# Interface edits in an antibody Fv modelled against an Amniculibacterium thioredoxin family protein

The starting design was an antibody Fv set against a thioredoxin family protein from Amniculibacterium, possibly a single domain of it.

Target: MMHSSSLPALVEFHSKTCGSCQTMENIIKELKLKFGNSINFISIDVDEYLPIAEHFDVKSVPTFILINNEVQIWRKSGLISKKEFSDLLKQQLDLL

Starting design: VH: EVQLQESGPSLVKPSQTLSLTCSVTGDSSVLEFWNWIRKFPGNKLEYMGYIFLKDITVYNPSLESRISITRDTSKNQYYLQLNSVTTEDTATYFCARLDLLTYFFYWGQGTTLTVSS VL: QAVVTQESALTTSPGETVTLTCRSSTGAVTTSNYANWVQEKPDHLFTGLIGGTDTRNPGVPARFSGSLIGDKAALTITGAQTEDEAIYFCALLHSNLWVFGGGTKLTVL

Computed backbone of the complex, before any changes:
Amino acid sequence: MMHSSSLPALVEFHSKTCGSCQTMENIIKELKLKFGNSINFISIDVDEYLPIAEHFDVKSVPTFILINNEVQIWRKSGLISKKEFSDLLKQQLDLL
Amino acid sequence: EVQLQESGPSLVKPSQTLSLTCSVTGDSSVLEFWNWIRKFPGNKLEYMGYIFLKDITVYNPSLESRISITRDTSKNQYYLQLNSVTTEDTATYFCARLDLLTYFFYWGQGTTLTVSS
Amino acid sequence: QAVVTQESALTTSPGETVTLTCRSSTGAVTTSNYANWVQEKPDHLFTGLIGGTDTRNPGVPARFSGSLIGDKAALTITGAQTEDEAIYFCALLHSNLWVFGGGTKLTVL
């Protein structure tokens, strides 16, 4: 699967038993359709990759972190509506 | 398509440091786990560790005192060092890219390294 | 620590369906183990077949499929071909580390 290293990444931190993570699944699928050519989407299972979650100071799931050039530029924990998330991603892409 | 090619010496003496390079061509991203895996004679595979963005590294505890994984993203290269090798480190060494959307491995071609006096 | 166990050898014939399995000593294999299947052919030619339990790698023939069957990960080859004679390794994710099985030698006669 091809990624462009020049694109920002939206990193989802999730766990297998997280109900809110399941609620976000359809929203994330729709965001991938809309922004997949502008944003790299990746997903980190915190139950399996604890050191990564600790490095980013992830205290709850789901947590979403937008990274550009290895720098965190935005983060939010918990449920995010599709409209709020889409508007945010569009705003962040415009600033880049 | 991502292409991964391991390079380095094919023979190293005991007590020396093994140093290997993984050169990546095609699409590459710091947003992947870049892994080292080795295959011993007799079909035993051992996962050695990975490097991720911000130089986050995680190593197999069995190797933690001897292993170092580093990178030079400007060259699209990833490096393995293993100190104080013994004949038990004789293996075929692979670099491998783990895609963090699909959790699928893309494997390098492998390079065989023999530790012998 | 986790031990991943595979059949040591299986024999099939062209056109038959064969299933290789992958078991973890720590319990049932789930989607959180992100099971991977890799094929080894001569001269250390490693080809990734399946990742994340059931996602076929690009370019991998449709006869290869991954799944969970009972407590195990499974690789199914539907309509085996003679070129499928190879060693097949599975890998399961356990806390930052991938644990590989010992490999299954598939013979196609």
């Amino acid at each position: 699967m091809m990624h462009s290293s020049s694109l920002p990444a939206l990193v989802e931190f999730h766990s297998k038993t997280c109900g809110s993570c399941q609620t976000m699944e359809n929203i994330i699928k729709e965001l991938k359709l809309k922004f997949g050519n502008s944003i790299n989407f990746i997903s980190i299972d915190v139950d399996e990759y604890l050191p990564i979650a600790e490095h980013f100071d992830v205290k709850s799931v789901p947590t979403f972190i937008l990274i550009n050039n290895e720098v965190q530029i935005w983060r939010k924990s918990g449920l995010i509506s599709k409209k709020e998330f889409s508007d945010l991603l569009k705003q962040q892409l415009d600033l880049l | 398509e991502v292409q991964l090619q391991e390079s380095g010496p094919s023979l190293v003496k005991p007590s020396q440091t093994l140093s290997l390079t993984c050169s990546v061509t095609g699409d590459s991203s710091v947003l992947e786990f870049w892994n080292w895996i080795r295959k011993f004679p007799g079909n035993k595979l051992e996962y050695m560790g990975y490097i991720f963005l911000k130089d986050i590294t995680v190593y197999n505890p069995s190797l933690e005192s001897r292993i170092s994984i580093t990178r030079d993203t400007s060259k699209n290269q990833y490096y393995l060092q293993l100190n104080s090798v013994t004949t038990e480190d004789t293996a075929t060494y692979f670099c491998a890219r783990l895609d963090l959307l699909t959790y699928f491995f893309y494997w390098g071609q492998g390079t065989t390294l023999t530790v012998s006096s | 620590q986790a031990v991943v166990t595979q059949e040591s050898a299986l024999t099939t014939s062209p056109g038959e369906t064969v299933t290789l399995t992958c078991r973890s000593s720590t319990g049932a294999v789930t989607t959180s183990n992100y099971a991977n299947w890799v094929q080894e052919k001569p001269d250390h030619l490693f080809t990734g077949l399946i990742g994340g339990t059931d996602t076929r790698n690009p370019g991998v023939p449709a006869r290869f499929s991954g799944s969970l069957i009972g407590d195990k990960a499974a690789l199914t080859i539907t309509g085996a071909q003679t070129e499928d004679e190879a060693i097949y390794f599975c890998a399961l994710l356990h806390s930052n580390l991938w644990v590989f099985g010992g490999g299954t030698k598939l013979t196609v006669l």

Numbering is sequential along each chain. H: and L: mark the binder's heavy and light chains, and unprefixed residues are the target's. All structures and outcomes were computed, and none was measured experimentally.

CDR-H2 lay against the target helix bearing P51, I52, H55 and F56, while framework H:R71 formed a salt bridge with E70. CDR-H3 met the strand at I42 and S43, and the light chain covered D45 and E48. Both chains converged on loop residue Y49. Each variant was compared with the working design, the best found up to that point.

## 1. H:I56→R and H:Y103→R

H:I56 in CDR-H2 packed against I52 and H55. H:Y103 in CDR-H3 rested on S43 and Y49 and hydrogen-bonded to the S43 backbone. In this variant, predicted recognition of the target was poorer. The arginines bonded to the E54 and S43 backbones, but their contacts with I52 and Y49 were gone and the pose shifted. Polar bonds apparently did not replace nonpolar packing.

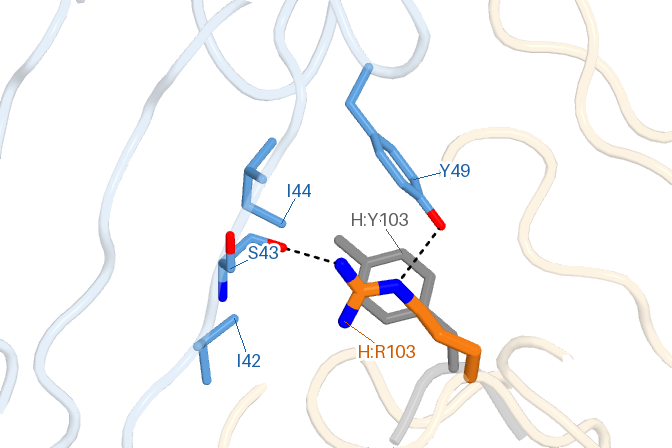
H:Y103→R beside I42, S43, I44 and Y49, with the old binder overlaid on the new pose (old side chain gray, new orange, target residues blue). Only one of the repeated predictions is pictured each time, with dashes for its possible hydrogen bonds; the text follows the consensus of the predictions, so the two can differ.

## 2. H:D99→T and H:Y103→K

H:D99 in CDR-H3 had no stable target contact, whereas H:Y103 spanned S43 and Y49. The variant's modelled hold on the target was weaker. H:T99 remained unengaged, H:K103 only grazed S43, and in the shifted pose H:Y50 left Y49 and I52. A flexible cation was probably a poor substitute for the ring.

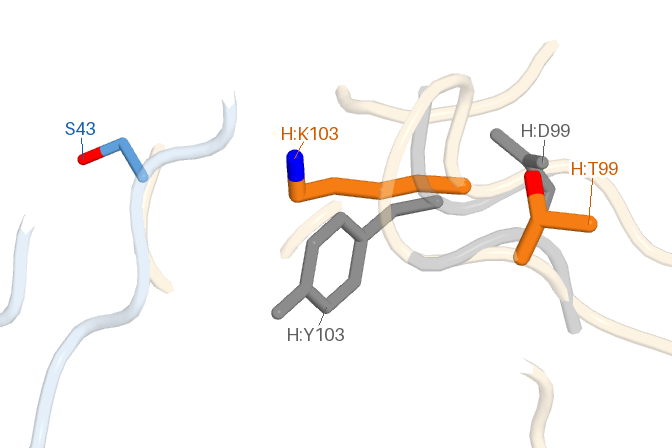
H:Y103→K and H:D99→T with S43, the old binder overlaid on the new pose.

## 3. H:Y103→R and L:S32→D

The H:Y103 edit was paired with one at L:S32 in CDR-L1, which brushed K16, D45 and E48. Against the working design, the pair likely lost on binding. H:R103 kept the S43 bond without the Y49 packing, and the binder moved. L:D32 reached K16 but sat near the like-charged D45, possibly adding repulsion.

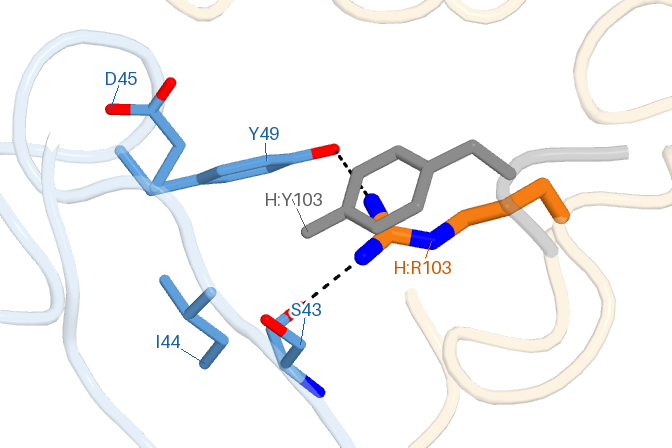
H:Y103→R with S43, I44, D45 and Y49.

## 4. H:V58→D and H:Y103→R

H:V58 in CDR-H2 lay on P51, and H:Y103 on S43 and Y49. The variant was expected to bind less avidly than the working design. H:D58 scarcely reached P51, whose nonpolar ring offers little to a carboxylate. H:R103 again lacked Y49 contact, suggesting a cost common to the variants carrying it.

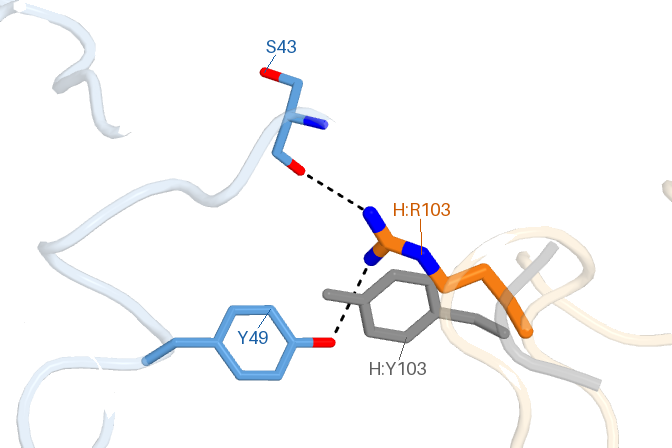
H:Y103→R with S43 and Y49, the old binder overlaid on the new pose.

## 5. H:D99→E and L:L93→Q

H:D99 was unengaged, while L:L93 in CDR-L3 packed against E48 and Y49. Computed recognition of the target was poorer. H:E99 found no partner. L:Q93 touched and hydrogen-bonded to Y49 but gave up E48, and H:Y50 also lost Y49. An amide may suit this spot less than a nonpolar side chain.

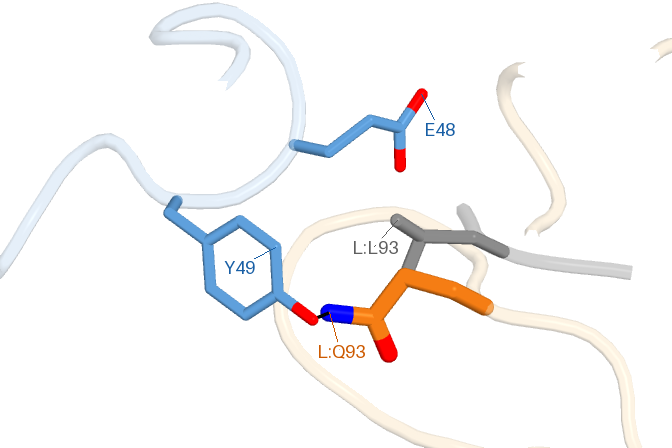
L:L93→Q with E48 and Y49.

## 6. H:S28→Y and H:F33→Y

In CDR-H1, H:S28 skimmed H3 and S5, and H:F33 packed on Y49 and I52. The predicted hold on the target was much weaker. H:Y28 made only glancing contact. The pose changed, with H:Y33 bonding to H55 and both it and H:Y50 leaving Y49 and I52. The added hydroxyl may have fitted poorly in that nonpolar patch.

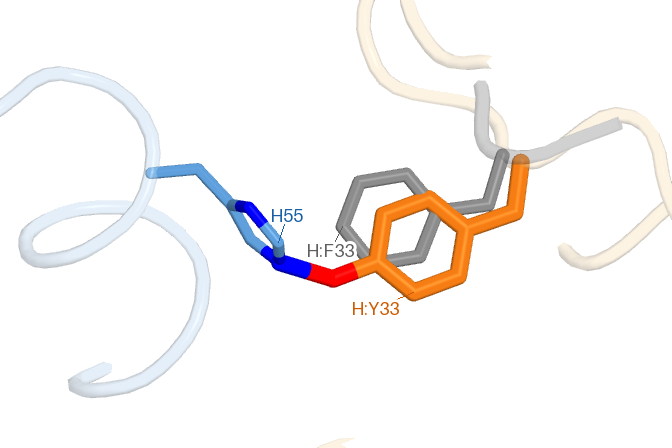
H:F33→Y with H55, the old binder overlaid on the new pose.

## 7. H:F33→L and H:K54→E

H:F33 contacted Y49 and I52. H:K54 in CDR-H2 lay against H55, with its backbone bonded to E70. The pair likely tied with the working design on binding and was not retained. Despite a shifted pose, H:L33 kept both contacts, suggesting that a ring was dispensable there. H:E54 stayed on H55 without the E70 bond.

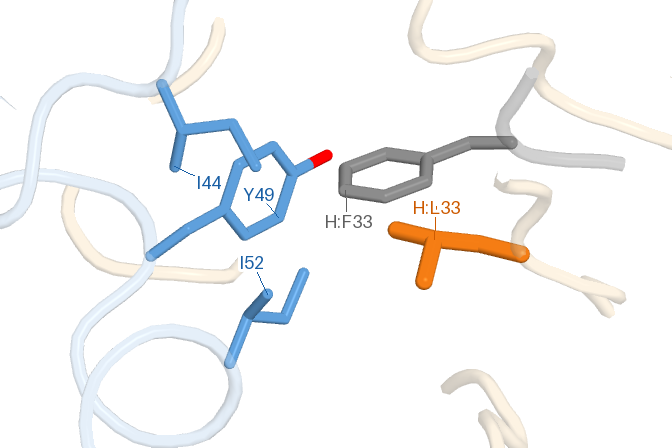
H:F33→L with I44, Y49 and I52.

## 8. H:Y103→L and L:L93→D

Both original residues packed on Y49, with H:Y103 also engaging S43 and L:L93 also E48. The variant was predicted to bind far less avidly than the working design. Each replacement only grazed Y49, and H:Y50 lost it too. Uncovering this tyrosine from several sides probably explained the drop, perhaps compounded by placing an acid near E48.

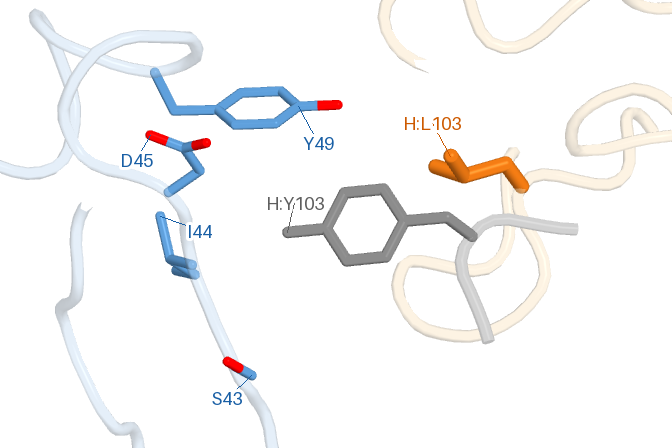
H:Y103→L with S43, I44, D45 and Y49.

## 9. H:E32→V and L:L93→R

H:E32 in CDR-H1 had no steady partner, and L:L93 rested on E48 and Y49. Modelled recognition was poorer. H:V32 made no lasting contact, while L:R93 kept the packing and added hydrogen bonds to Y49 and the E48 backbone. Those gains did not explain the result, though contacts lost by H:L31, H:Y50 and H:L53 may have contributed.

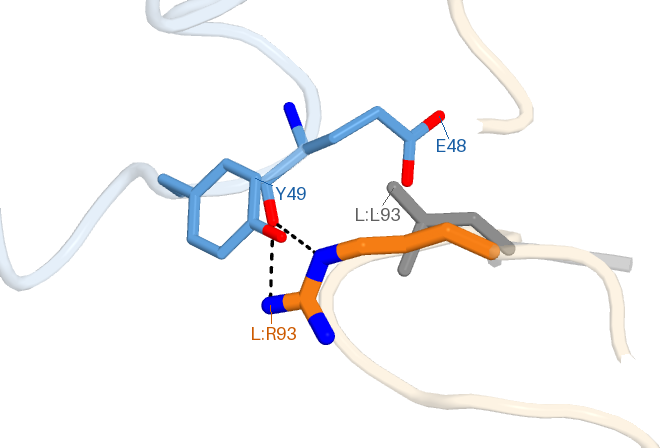
L:L93→R with E48 and Y49.

## 10. H:V30→S and H:L100→T

H:V30 in CDR-H1 leaned on E70. H:L100 in CDR-H3 packed on I42 and shared a backbone hydrogen bond with S43. The computed hold on the target was stronger, and this variant became the working design. H:S30 hydrogen-bonded to E70, H:T100 preserved the leucine's contacts, and H:F33 gained I44. A hydroxyl plausibly suited the carboxylate better than valine, although neither edit was tested alone.

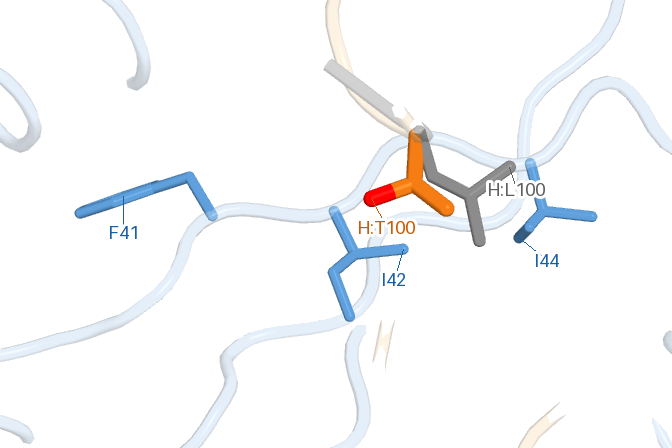
H:L100→T with F41, I42 and I44.

## 11. H:F33→L and H:L101→F

H:F33 now packed on I44, Y49 and I52, whereas H:L101 in CDR-H3 hardly reached K32 and F41. Against the working design, the pair likely won on binding, and both edits were carried forward. The binder repositioned, with H:L33 keeping only Y49 and H:F101 covering I42, I44, Y49 and I52. This new nonpolar packing may have outweighed the loss of the bond between H:Y103 and S43.

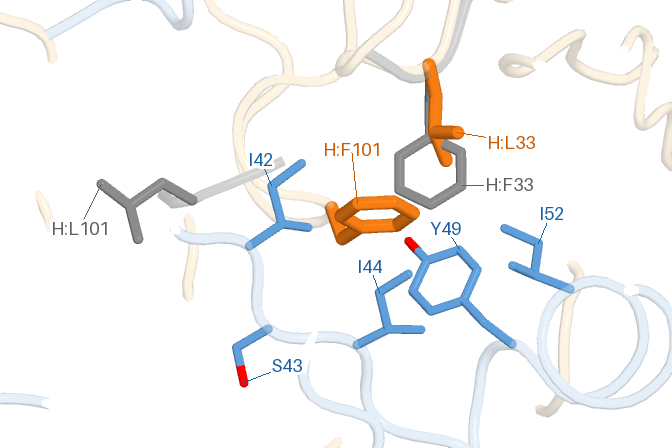
H:L101→F and H:F33→L with I42, S43, I44, Y49 and I52, the old binder overlaid on the new pose.

## 12. H:S29→I and H:K54→N

H:S29 in CDR-H1 bonded to the backbone of target residue H3. H:K54 lay against H55, F56 and E70, its backbone bonded to E70. The variant was expected to bind more avidly than the working design and replaced it. H:I29 had no stable contact, but H:N54 hydrogen-bonded to H55 and to both the side chain and backbone of E70. This network was the likelier source of the gain, though H:S30 lost its E70 bond and H:F101 its I44 contact.

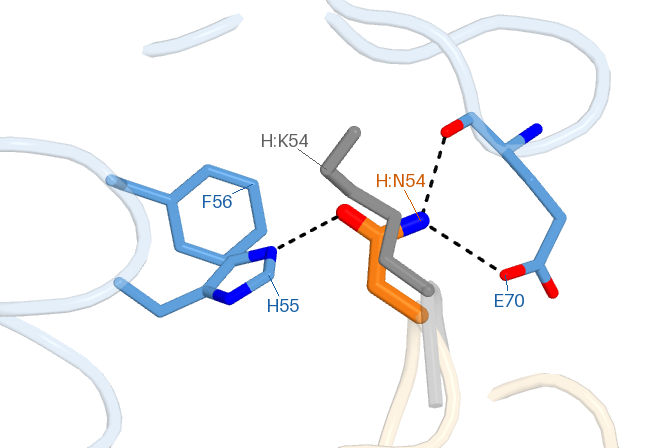
H:K54→N with H55, F56 and E70.

## 13. H:F52→W and L:L93→V

H:F52 in CDR-H2 sat on I42, I44 and I52, and L:L93 on E48 and Y49. Predicted recognition was far poorer. H:W52 reached V11 and F56 but left I44, and H:N54 lost a bond to E70. The shorter L:V93 missed Y49. Either a bulky indole or a gap beside the tyrosine could have been responsible.

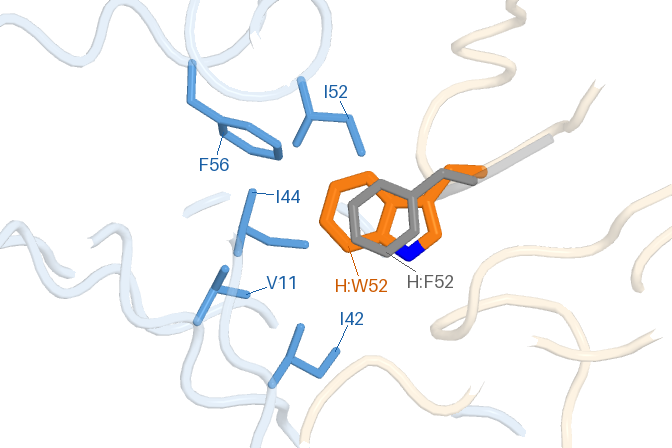
H:F52→W with V11, I42, I44, I52 and F56.

## 14. H:L33→I and L:T31→N

H:L33 packed on Y49, while L:T31 in CDR-L1 lightly touched K16. The modelled hold was essentially unchanged, and the working design stood. H:I33 kept Y49 and L:N31 had no steady partner, consistent with a conservative swap and a peripheral one.

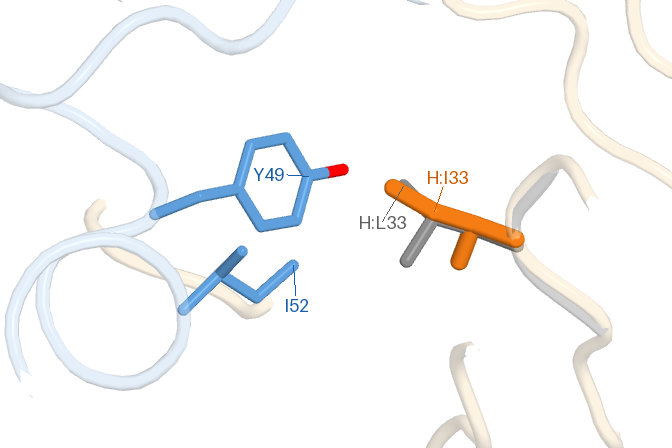
H:L33→I with Y49 and I52.

## 15. H:E32→G and L:L93→V

H:E32 by now hydrogen-bonded to H3 and packed on H3 and I42, while L:L93 covered E48 and Y49. The pair likely lost heavily on binding against the working design. Glycine removed the H3 and I42 contacts, and valine again fell short of Y49. Both large losses involving L:V93 cast suspicion on it, without isolating its effect.

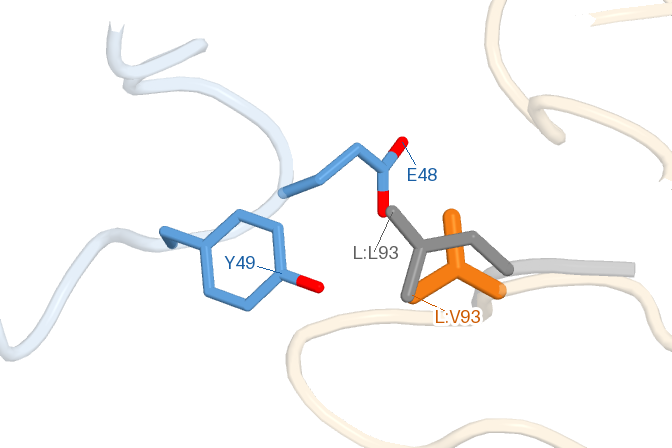
L:L93→V with E48 and Y49.

## 16. H:F52→S and L:S95→H

H:F52 bridged I42, I44 and I52, and the backbone of L:S95 in CDR-L3 bonded to E48. The variant was predicted to bind far less avidly than the working design. No reliable pose emerged, so new contacts could not be assigned. Losing the ring from an isoleucine cluster was a plausible cause, though the histidine may also have interfered.

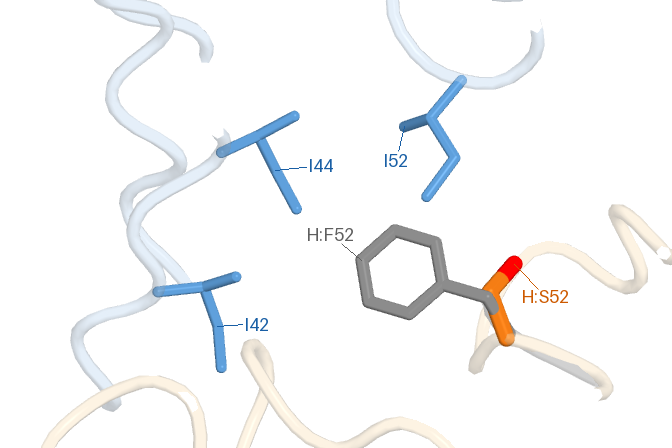
H:F52→S with I42, I44 and I52, the variant overlaid on the earlier design's pose.

## 17. H:L33→M and L:W98→F

H:L33 rested on Y49, which L:W98 in CDR-L3 now only brushed. Computed recognition was intact but no better, and neither edit was kept. Both replacements contacted Y49 much as before, suggesting that these positions tolerated similar nonpolar side chains.

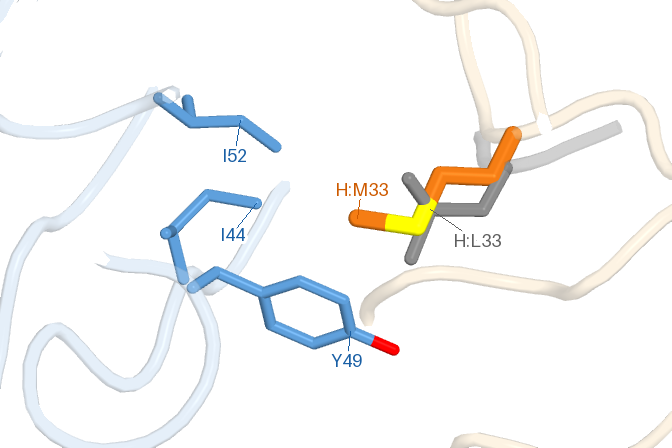
H:L33→M with I44, Y49 and I52.

## 18. H:N54→F and L:L93→G

H:N54 hydrogen-bonded to H55 and E70, and L:L93 packed on E48 and Y49. The variant's expected hold was weaker. H:F54 lay on H55, F56, I67 and E70 without hydrogen bonds, while H:L53 lost F56, I67 and E70. L:G93 barely reached E48. The ring seemingly took over its neighbour's packing while sacrificing the polar network.

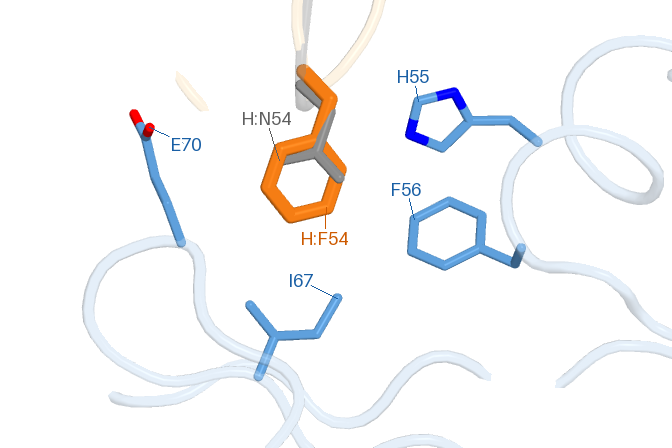
H:N54→F with H55, F56, I67 and E70.

## Resulting design and target preferences

Variant 12 was the best overall, with a confidently modelled interface and far better predicted binding than the start. It carried H:S29→I, H:V30→S, H:F33→L, H:K54→N, H:L100→T and H:L101→F.

Final design: VH: EVQLQESGPSLVKPSQTLSLTCSVTGDSISLELWNWIRKFPGNKLEYMGYIFLNDITVYNPSLESRISITRDTSKNQYYLQLNSVTTEDTATYFCARLDTFTYFFYWGQGTTLTVSS VL: QAVVTQESALTTSPGETVTLTCRSSTGAVTTSNYANWVQEKPDHLFTGLIGGTDTRNPGVPARFSGSLIGDKAALTITGAQTEDEAIYFCALLHSNLWVFGGGTKLTVL

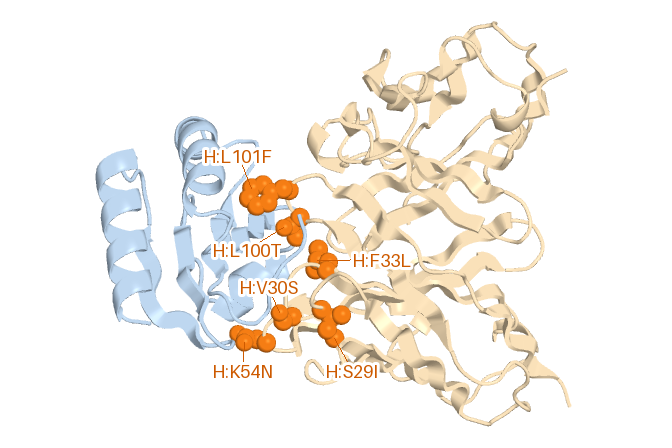
The whole final complex, with the target pale blue, the binder pale orange and side chains differing from the start as orange spheres.

The predictions favored nonpolar cover for Y49 and the neighbouring isoleucines. Y49 was enclosed by H:L33, H:Y50, H:Y103 and L:L93, while H:F52 spanned I42, I44 and I52, and H:I56 and H:V58 lay along the helix. H:F101 supplied another ring, which in the final model sat on I28, K32 and F41 through S43. Leucine, isoleucine or methionine appeared to serve at H:33.

Around this core, the predictions favored polar partners: H:N54 for H55 and E70, H:R71 for E70, H:E32 for H3 and L:Y34 for D45. H:T100 bonded to the S43 backbone, and the CDR-L3 backbone engaged E48.

Because edits came in pairs, individual effects remained inferences. Every variant replacing H:Y103, L:L93 or H:F52 fared worse, even when it gained hydrogen bonds. The predictions therefore favored keeping those residues and avoiding tyrosine at H:33, phenylalanine at H:54, charges against the nonpolar helix face, and acids beside D45 or E48.